# Designing a minibinder against phage protein GP46

The target is phage protein GP46 from Methyloversatilis.

Target sequence: MQPRIDPATGQYDGTRIGHLGNAVWLRIMTPLGSWWARPDVGSRLHELQRQKSLPRVASLAEQYARQALADLVSSGRAQSVAATATLNAGRLDLNVTVIDGTGRAWSYPFTQVLH

Starting binder: SDPFAGAKTPEELIMAMMRNAKKKASSPEERVRVFREQYEEQMKKNLSPEFRAILSDLFNELVQ

Predicted structure:
């Protein structure tokens, strides 16, 4: 369960990353359907790019983020996932919280997730 | 020249590689082949251990 570079120690051990940050990042930032080898990977967040002024854009972003991360839960890699989005002055920020398979909580921020 | 020269992070690089493979090949099988070849070329470079580890993890999420 040790990360490849542990942020607390800076050590590199050559094993799997000990948290799901890269898996979360890919699912959030990859447009759904754009990865041809696994078209189910990714999110619909890019669909909100021209819709940032919609009154429900934050709740849609939360929904799309949860949908993008669902396979982490169904596969057992995570016990749960949660997403919180805030819209402030036209900037949409997203925070993803993951309870991993060992029960440890992780927080992954995405600032300006929609440009 | 290097189509990836502007990528400063492993995140930027993996996305640039996905885009480049899509440009270079039309079939999904060829796109995966191009993507893997590009990854292998990047891993031959003198990358920091942190950059290398993140890039490897991202690659494995996409092809594993």

All structures and outcomes here are computed predictions; none was measured.

## Helix 3 at target Asn22 and Trp35

Binder Asp57 touches and hydrogen-bonds to target Asn22. Does D57I at least match its parent, the best design so far? No, its predicted binding falls short. Isoleucine still touches that asparagine but cannot supply the hydrogen bond, which likely outweighs the contacts gained elsewhere.

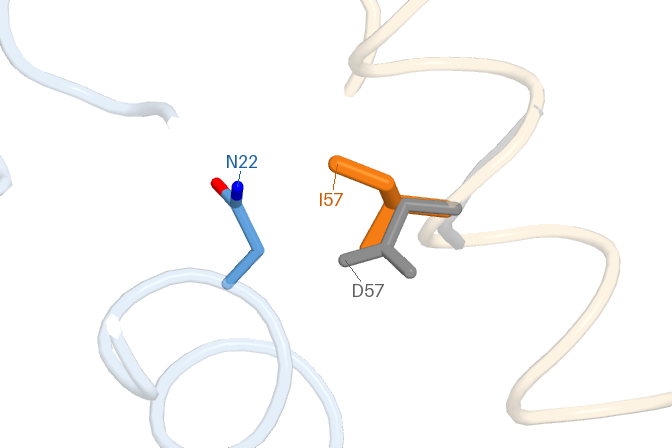
D57I beside target Asn22, with the old binder laid onto the new pose, the old side chain gray, the new one orange and target residues blue. Dashes in these pictures mark polar contacts in a single prediction; some don't hold up in repeat predictions, and the text doesn't count them.

Binder Leu62 rests against target Leu26 and Trp35, with a backbone hydrogen bond to the latter. Does L62E compromise binding? Yes, severely, in the prediction. No reliable binding arrangement emerges, probably because a charge is costly to bury between these nonpolar side chains.

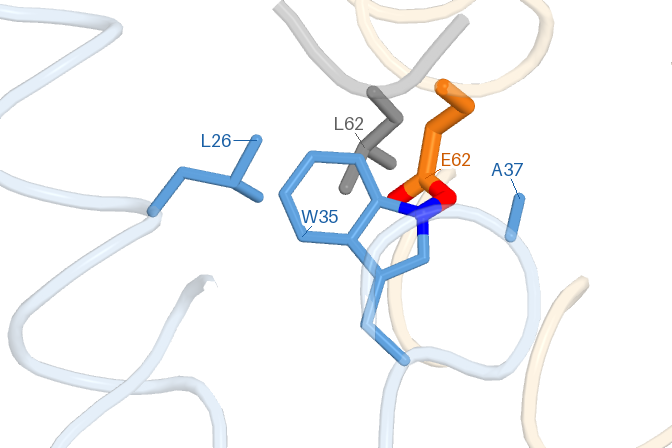
L62E near target Leu26, Trp35 and Ala37.

Would L62F, replacing the same leucine between target Leu26 and Trp35, bind less well than the parent? Yes, it is predicted to bind far less well. Phenylalanine keeps the leucine's contacts, so these do not explain the drop. The site may require leucine's shape as well as its nonpolar character.

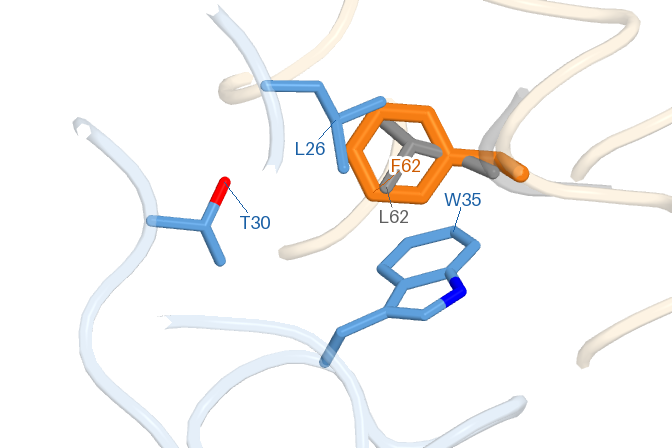
L62F near target Leu26, Thr30 and Trp35.

Binder Asp57 is the hydrogen-bond partner of target Asn22. Which binds more strongly, D57Y or the parent? The parent, by a wide predicted margin. The candidate finds no dependable placement, suggesting that a large ring cannot stand in for the short carboxylate.

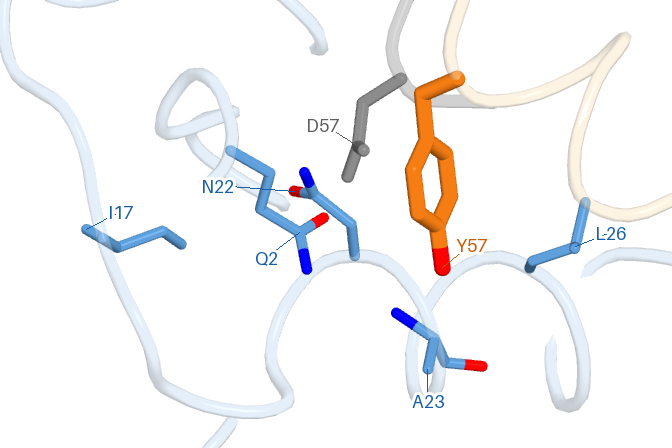
D57Y near target Ile17, Asn22 and Leu26.

## Around target Trp25 and Trp36

Binder Glu11, in helix 1, lies against target Trp25. Does E11D damage the interface? Yes, predicted binding suffers greatly. Aspartate still reaches the ring, but the binder shifts and its Met15 loses target Trp25, Met29 and Thr30. The shorter side chain may draw helix 1 out of position.

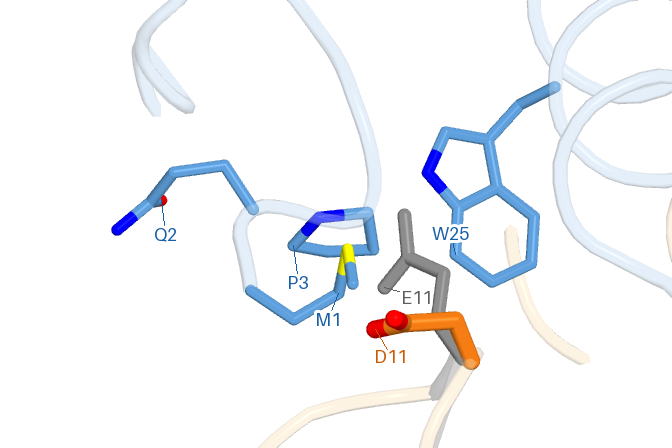
E11D near target Trp25, with the old binder laid onto the new pose.

Binder Arg52, in helix 3, has no lasting contact with the target. Is R52T at least as good as the parent? Yes, it is predicted to surpass it and is carried forward. Threonine makes no lasting contact either, and binder Met15 loses target Thr30, so the contacts leave the gain unexplained.

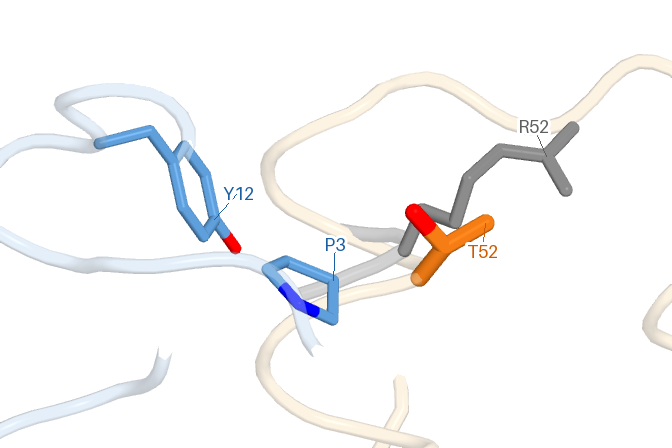
R52T with target Pro3 and Tyr12.

Binder Leu58 sits against target Asn22, Trp25 and Leu26. Does L58V compromise binding? Yes, the predicted loss is large. Valine reaches only target Leu26, and the binder shifts, weakening helix 1's contacts with target Met29 and Trp36. Valine is probably too short to fill this site.

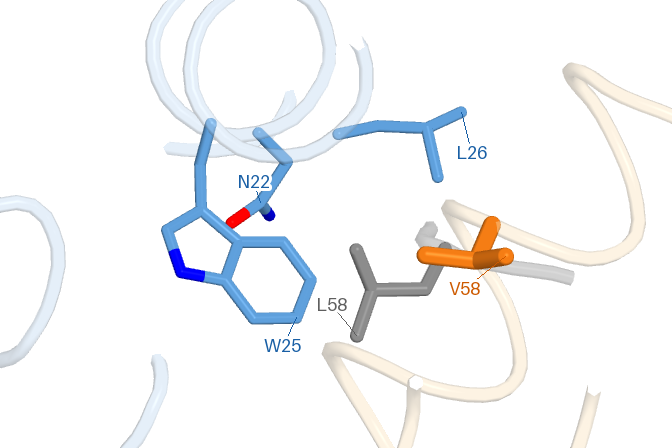
L58V near target Asn22, Trp25 and Leu26.

In the current parent, binder Val32 in helix 2 touches target Ala37. Would V32T bind less well? No, it is predicted to bind better and becomes the parent. Threonine hydrogen-bonds to target Trp36, binder Phe35 now touches that tryptophan, and binder Met15 regains target Thr30. Adding a hydroxyl with little change in size likely accounts for the benefit.

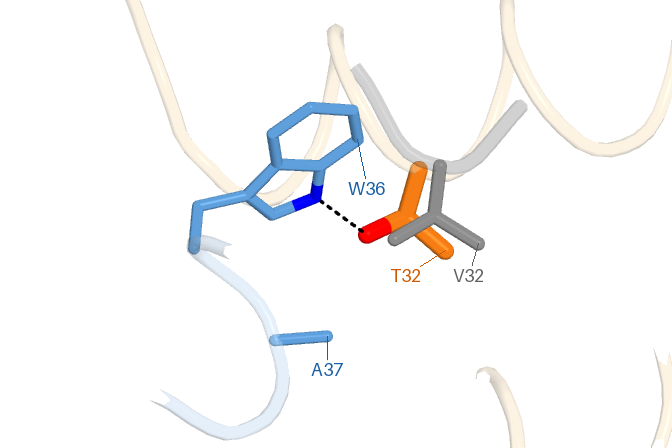
V32T beside target Trp36 and Ala37.

Binder Ile14 only grazes target Trp25. How does I14A rank against the parent? The parent is predicted to bind far more strongly. Alanine makes no lasting target contact, and binder Glu61 loses its backbone hydrogen bond to target Arg38. Isoleucine may support the binder's own helix packing.

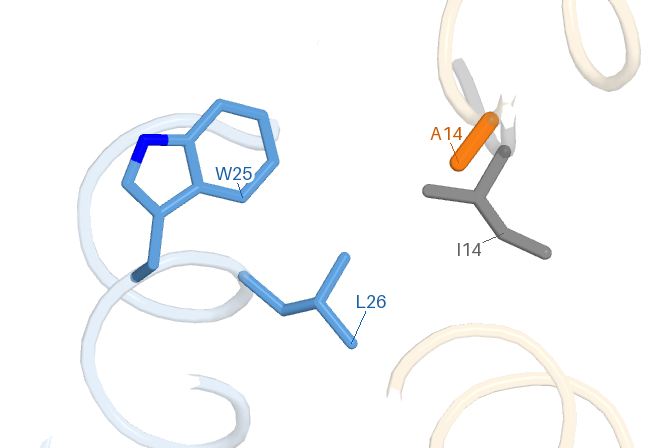
I14A near target Trp25 and Leu26.

## Across the binding face

Binder Pro28 brushes target Trp36, binder Phe51 has no lasting target contact, and binder Ile54 skims target Tyr12, Arg16 and Asn22. Does P28E+F51D+I54G damage the interface? Yes, predicted binding suffers badly. The glutamate rests against target Trp36, the aspartate stays clear, and the glycine only skims target Asn22. Losing nonpolar bulk and placing glycine in a helix could destabilize the binder, though no single edit can be blamed.

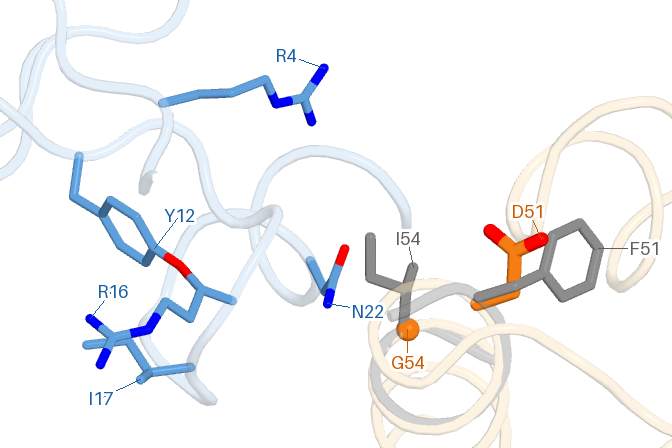
I54G and F51D near target Tyr12, Arg16 and Asn22.

Binder Met17 has no lasting target contact, binder Ile54 skims target Tyr12, Arg16 and Asn22, and binder Leu58 meets target Asn22, Trp25 and Leu26. Does M17L+I54T+L58M at least match the parent? Yes, predicted binding improves, and all three edits are kept. Binder Leu17 stays clear, Thr54 skims target Asn22, Met58 keeps the leucine's partners, and Asp57 gains target Ile17. Flexible methionine may settle well here, but the credit belongs to the set.

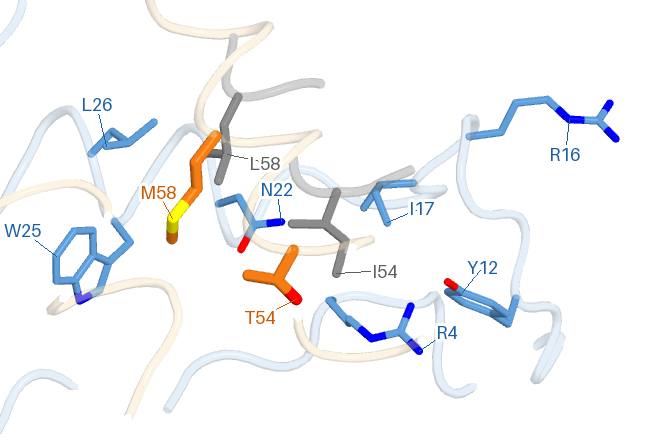
L58M and I54T near target Ile17, Asn22, Trp25 and Leu26.

Binder Thr9, in a loop, has no lasting target contact, while binder Glu11 touches target Trp25 and binder Ala21 touches target Trp36. Does T9Y+E11I+A21Y compromise binding? Yes, heavily, in the prediction. The tyrosines at 9 and 21 graze target Trp25 and touch target Trp36, respectively. The binder shifts, and its Ile11 takes over target Trp25, Met29 and Thr30 from its Met15. That exchange may be costly, but the edits' effects cannot be separated.

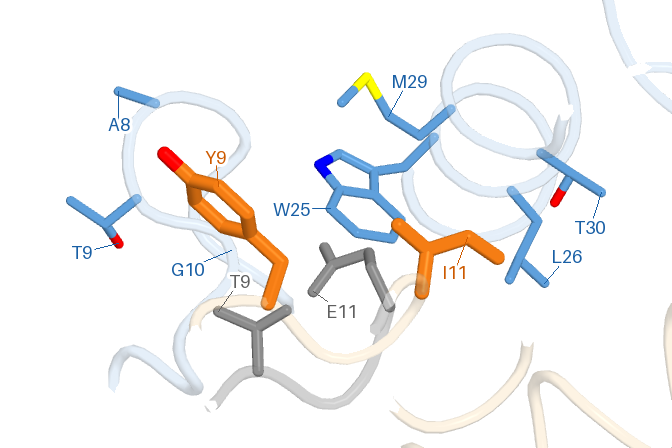
E11I and T9Y near target Trp25, Met29 and Thr30, with the old binder laid onto the new pose.

Binder Ile14 grazes target Trp25 and Leu26, and binder Phe35 touches target Trp35 and Trp36. Binder Glu61 meets target Ala23, Leu26 and the Arg38 backbone, and forms salt bridges with target Arg27 and Arg77. Would I14V+F35V+E61Q bind less well than the parent? Yes, far less well, by prediction. The valines keep most of the old contacts, but neutral glutamine loses the salt bridges and the binder shifts. Lost charge pairing is a plausible cause, though the smaller side chains may contribute.

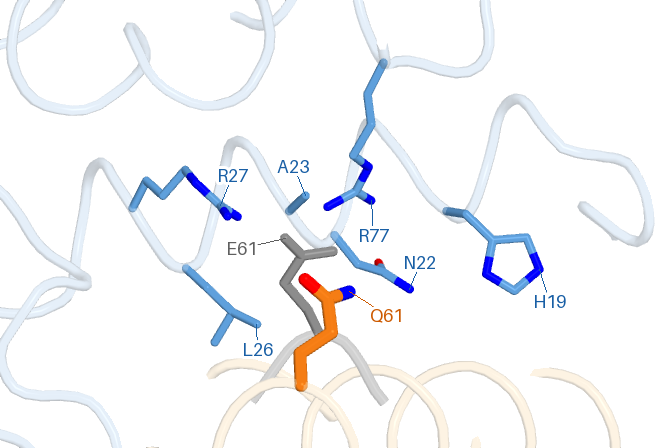
E61Q near target Ala23, Leu26, Arg27 and Arg77.

## Helix 3 and the neighboring surface

Binder Val63 makes only glancing contact with target Trp35. Which binds more strongly, V63M or the parent? The candidate is predicted to be stronger and is carried forward. Methionine settles against the tryptophan, probably because its extra length reaches ring surface that valine leaves uncovered.

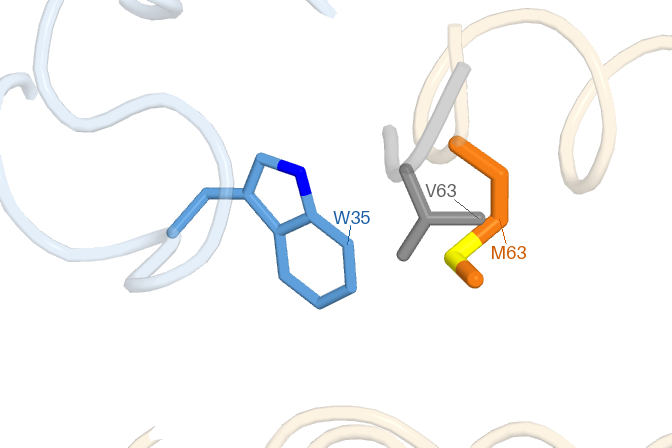
V63M beside target Trp35.

Binder Asp57 now touches target Ile17 as well as hydrogen-bonding to target Asn22. Does D57F damage the interface? Yes, predicted binding suffers. Phenylalanine touches the asparagine but loses both the hydrogen bond and the isoleucine contact. As with D57I and D57Y, a larger, less polar side chain seems a poor substitute.

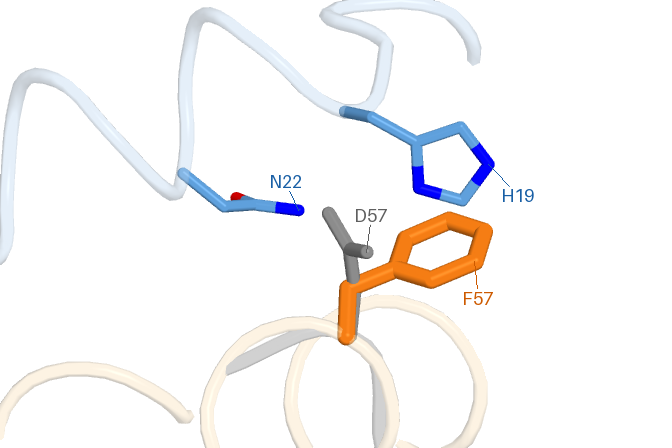
D57F near target His19 and Asn22, with the old binder laid onto the new pose.

Binder Arg31, in helix 2, lies along target Trp36. Is R31M at least as good as the parent? Yes, it is predicted to roughly match it, and the parent stays. Methionine keeps the contact, suggesting that a long side chain matters more here than a positive charge.

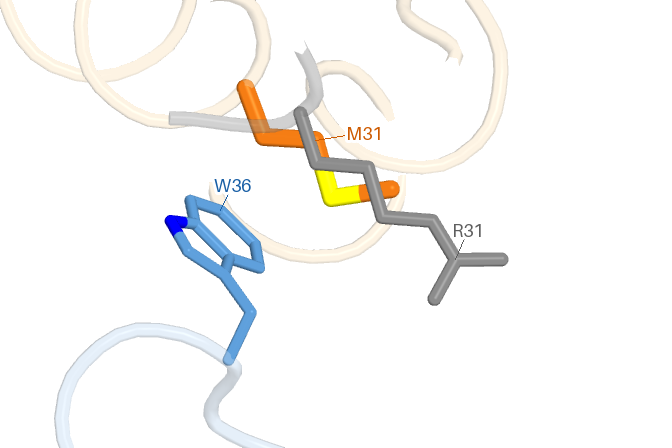
R31M beside target Trp36.

Binder Ala53 just brushes target Ile17. Does A53L compromise binding? No, predicted binding is about the same, and the edit is not kept. Leucine reaches target Tyr12 and Gly14, but these peripheral contacts apparently add little.

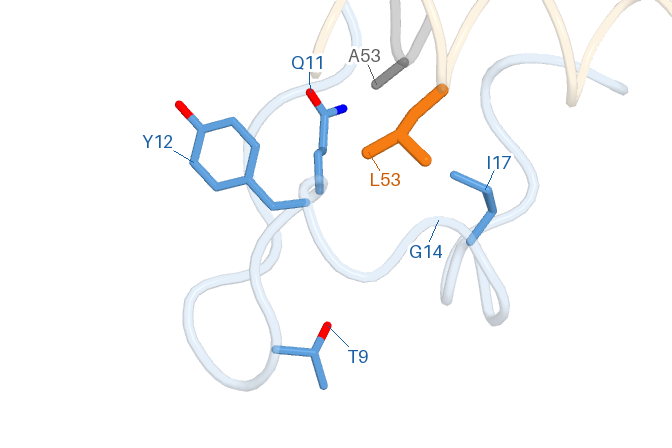
A53L near target Tyr12, Gly14 and Ile17.

Binder Met58 nestles against target Asn22, Trp25 and Leu26. Would M58W bind less well than the parent? Yes, it is predicted to bind far less well. Tryptophan keeps those partners and adds a hydrogen bond to the target Asn22 backbone. However, the binder shifts: its Met15 loses target Thr30, and its Lys22 loses a hydrogen bond to the target Ser34 backbone. The ring is probably too bulky.

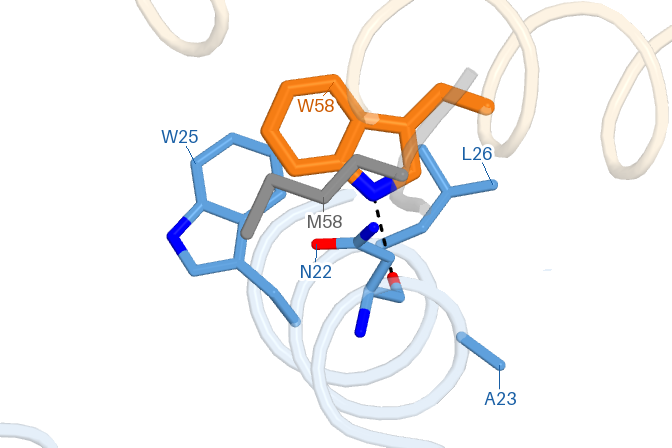
M58W near target Asn22, Trp25 and Leu26.

Binder Asn60 has no lasting target contact. How does N60D rank against the parent? Their predicted binding looks equivalent, so the parent stays. Aspartate also stays clear of the target, which likely explains why the added charge matters little.

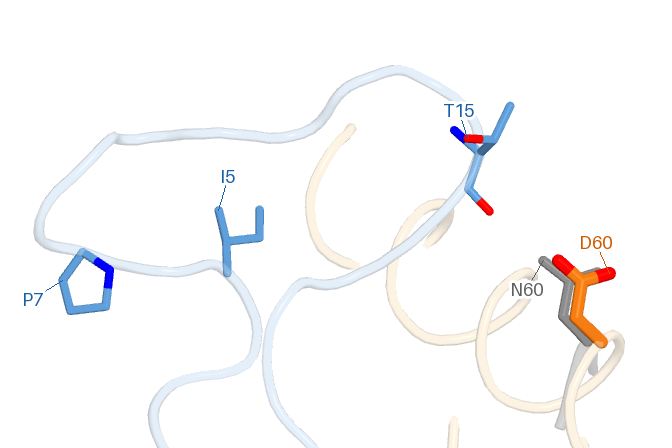
N60D with target Ile5, Pro7 and Thr15.

## What the target wants

The best design carries M17L+V32T+R52T+I54T+L58M+V63M. It is predicted to bind far better than the starting binder, with a confidently modelled interface.

Final binder: SDPFAGAKTPEELIMALMRNAKKKASSPEERTRVFREQYEEQMKKNLSPEFTATLSDMFNELMQ

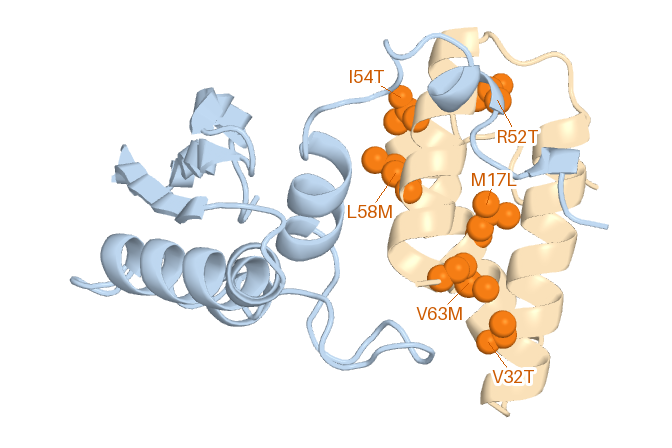
The final complex, with the target pale blue, the binder pale orange and side chains that differ from the start shown as orange spheres.

The predictions favor well-fitted nonpolar side chains along target Trp25, Leu26 and Trp35: leucine at binder position 62, methionine or leucine at 58, and methionine at 63. They also favor keeping binder Glu11 and Ile14. Binder Met15, Met18 and Phe35 contribute nonpolar contacts, though none was edited alone.

The favored polar partners are binder Asp57 for target Asn22 and binder Thr32 for target Trp36, which also accepts arginine or methionine at binder position 31. Binder Glu61 looks worth keeping for target Arg27 and Arg77, although it was changed only in combination.

The predictions disfavor aromatic rings at binder positions 57, 58 and 62, a negative charge at 62, isoleucine at 57, and shortened side chains at 11, 14 and 58. A new contact is no guarantee of benefit, especially when the binder shifts and its Met15 loses contact with the target.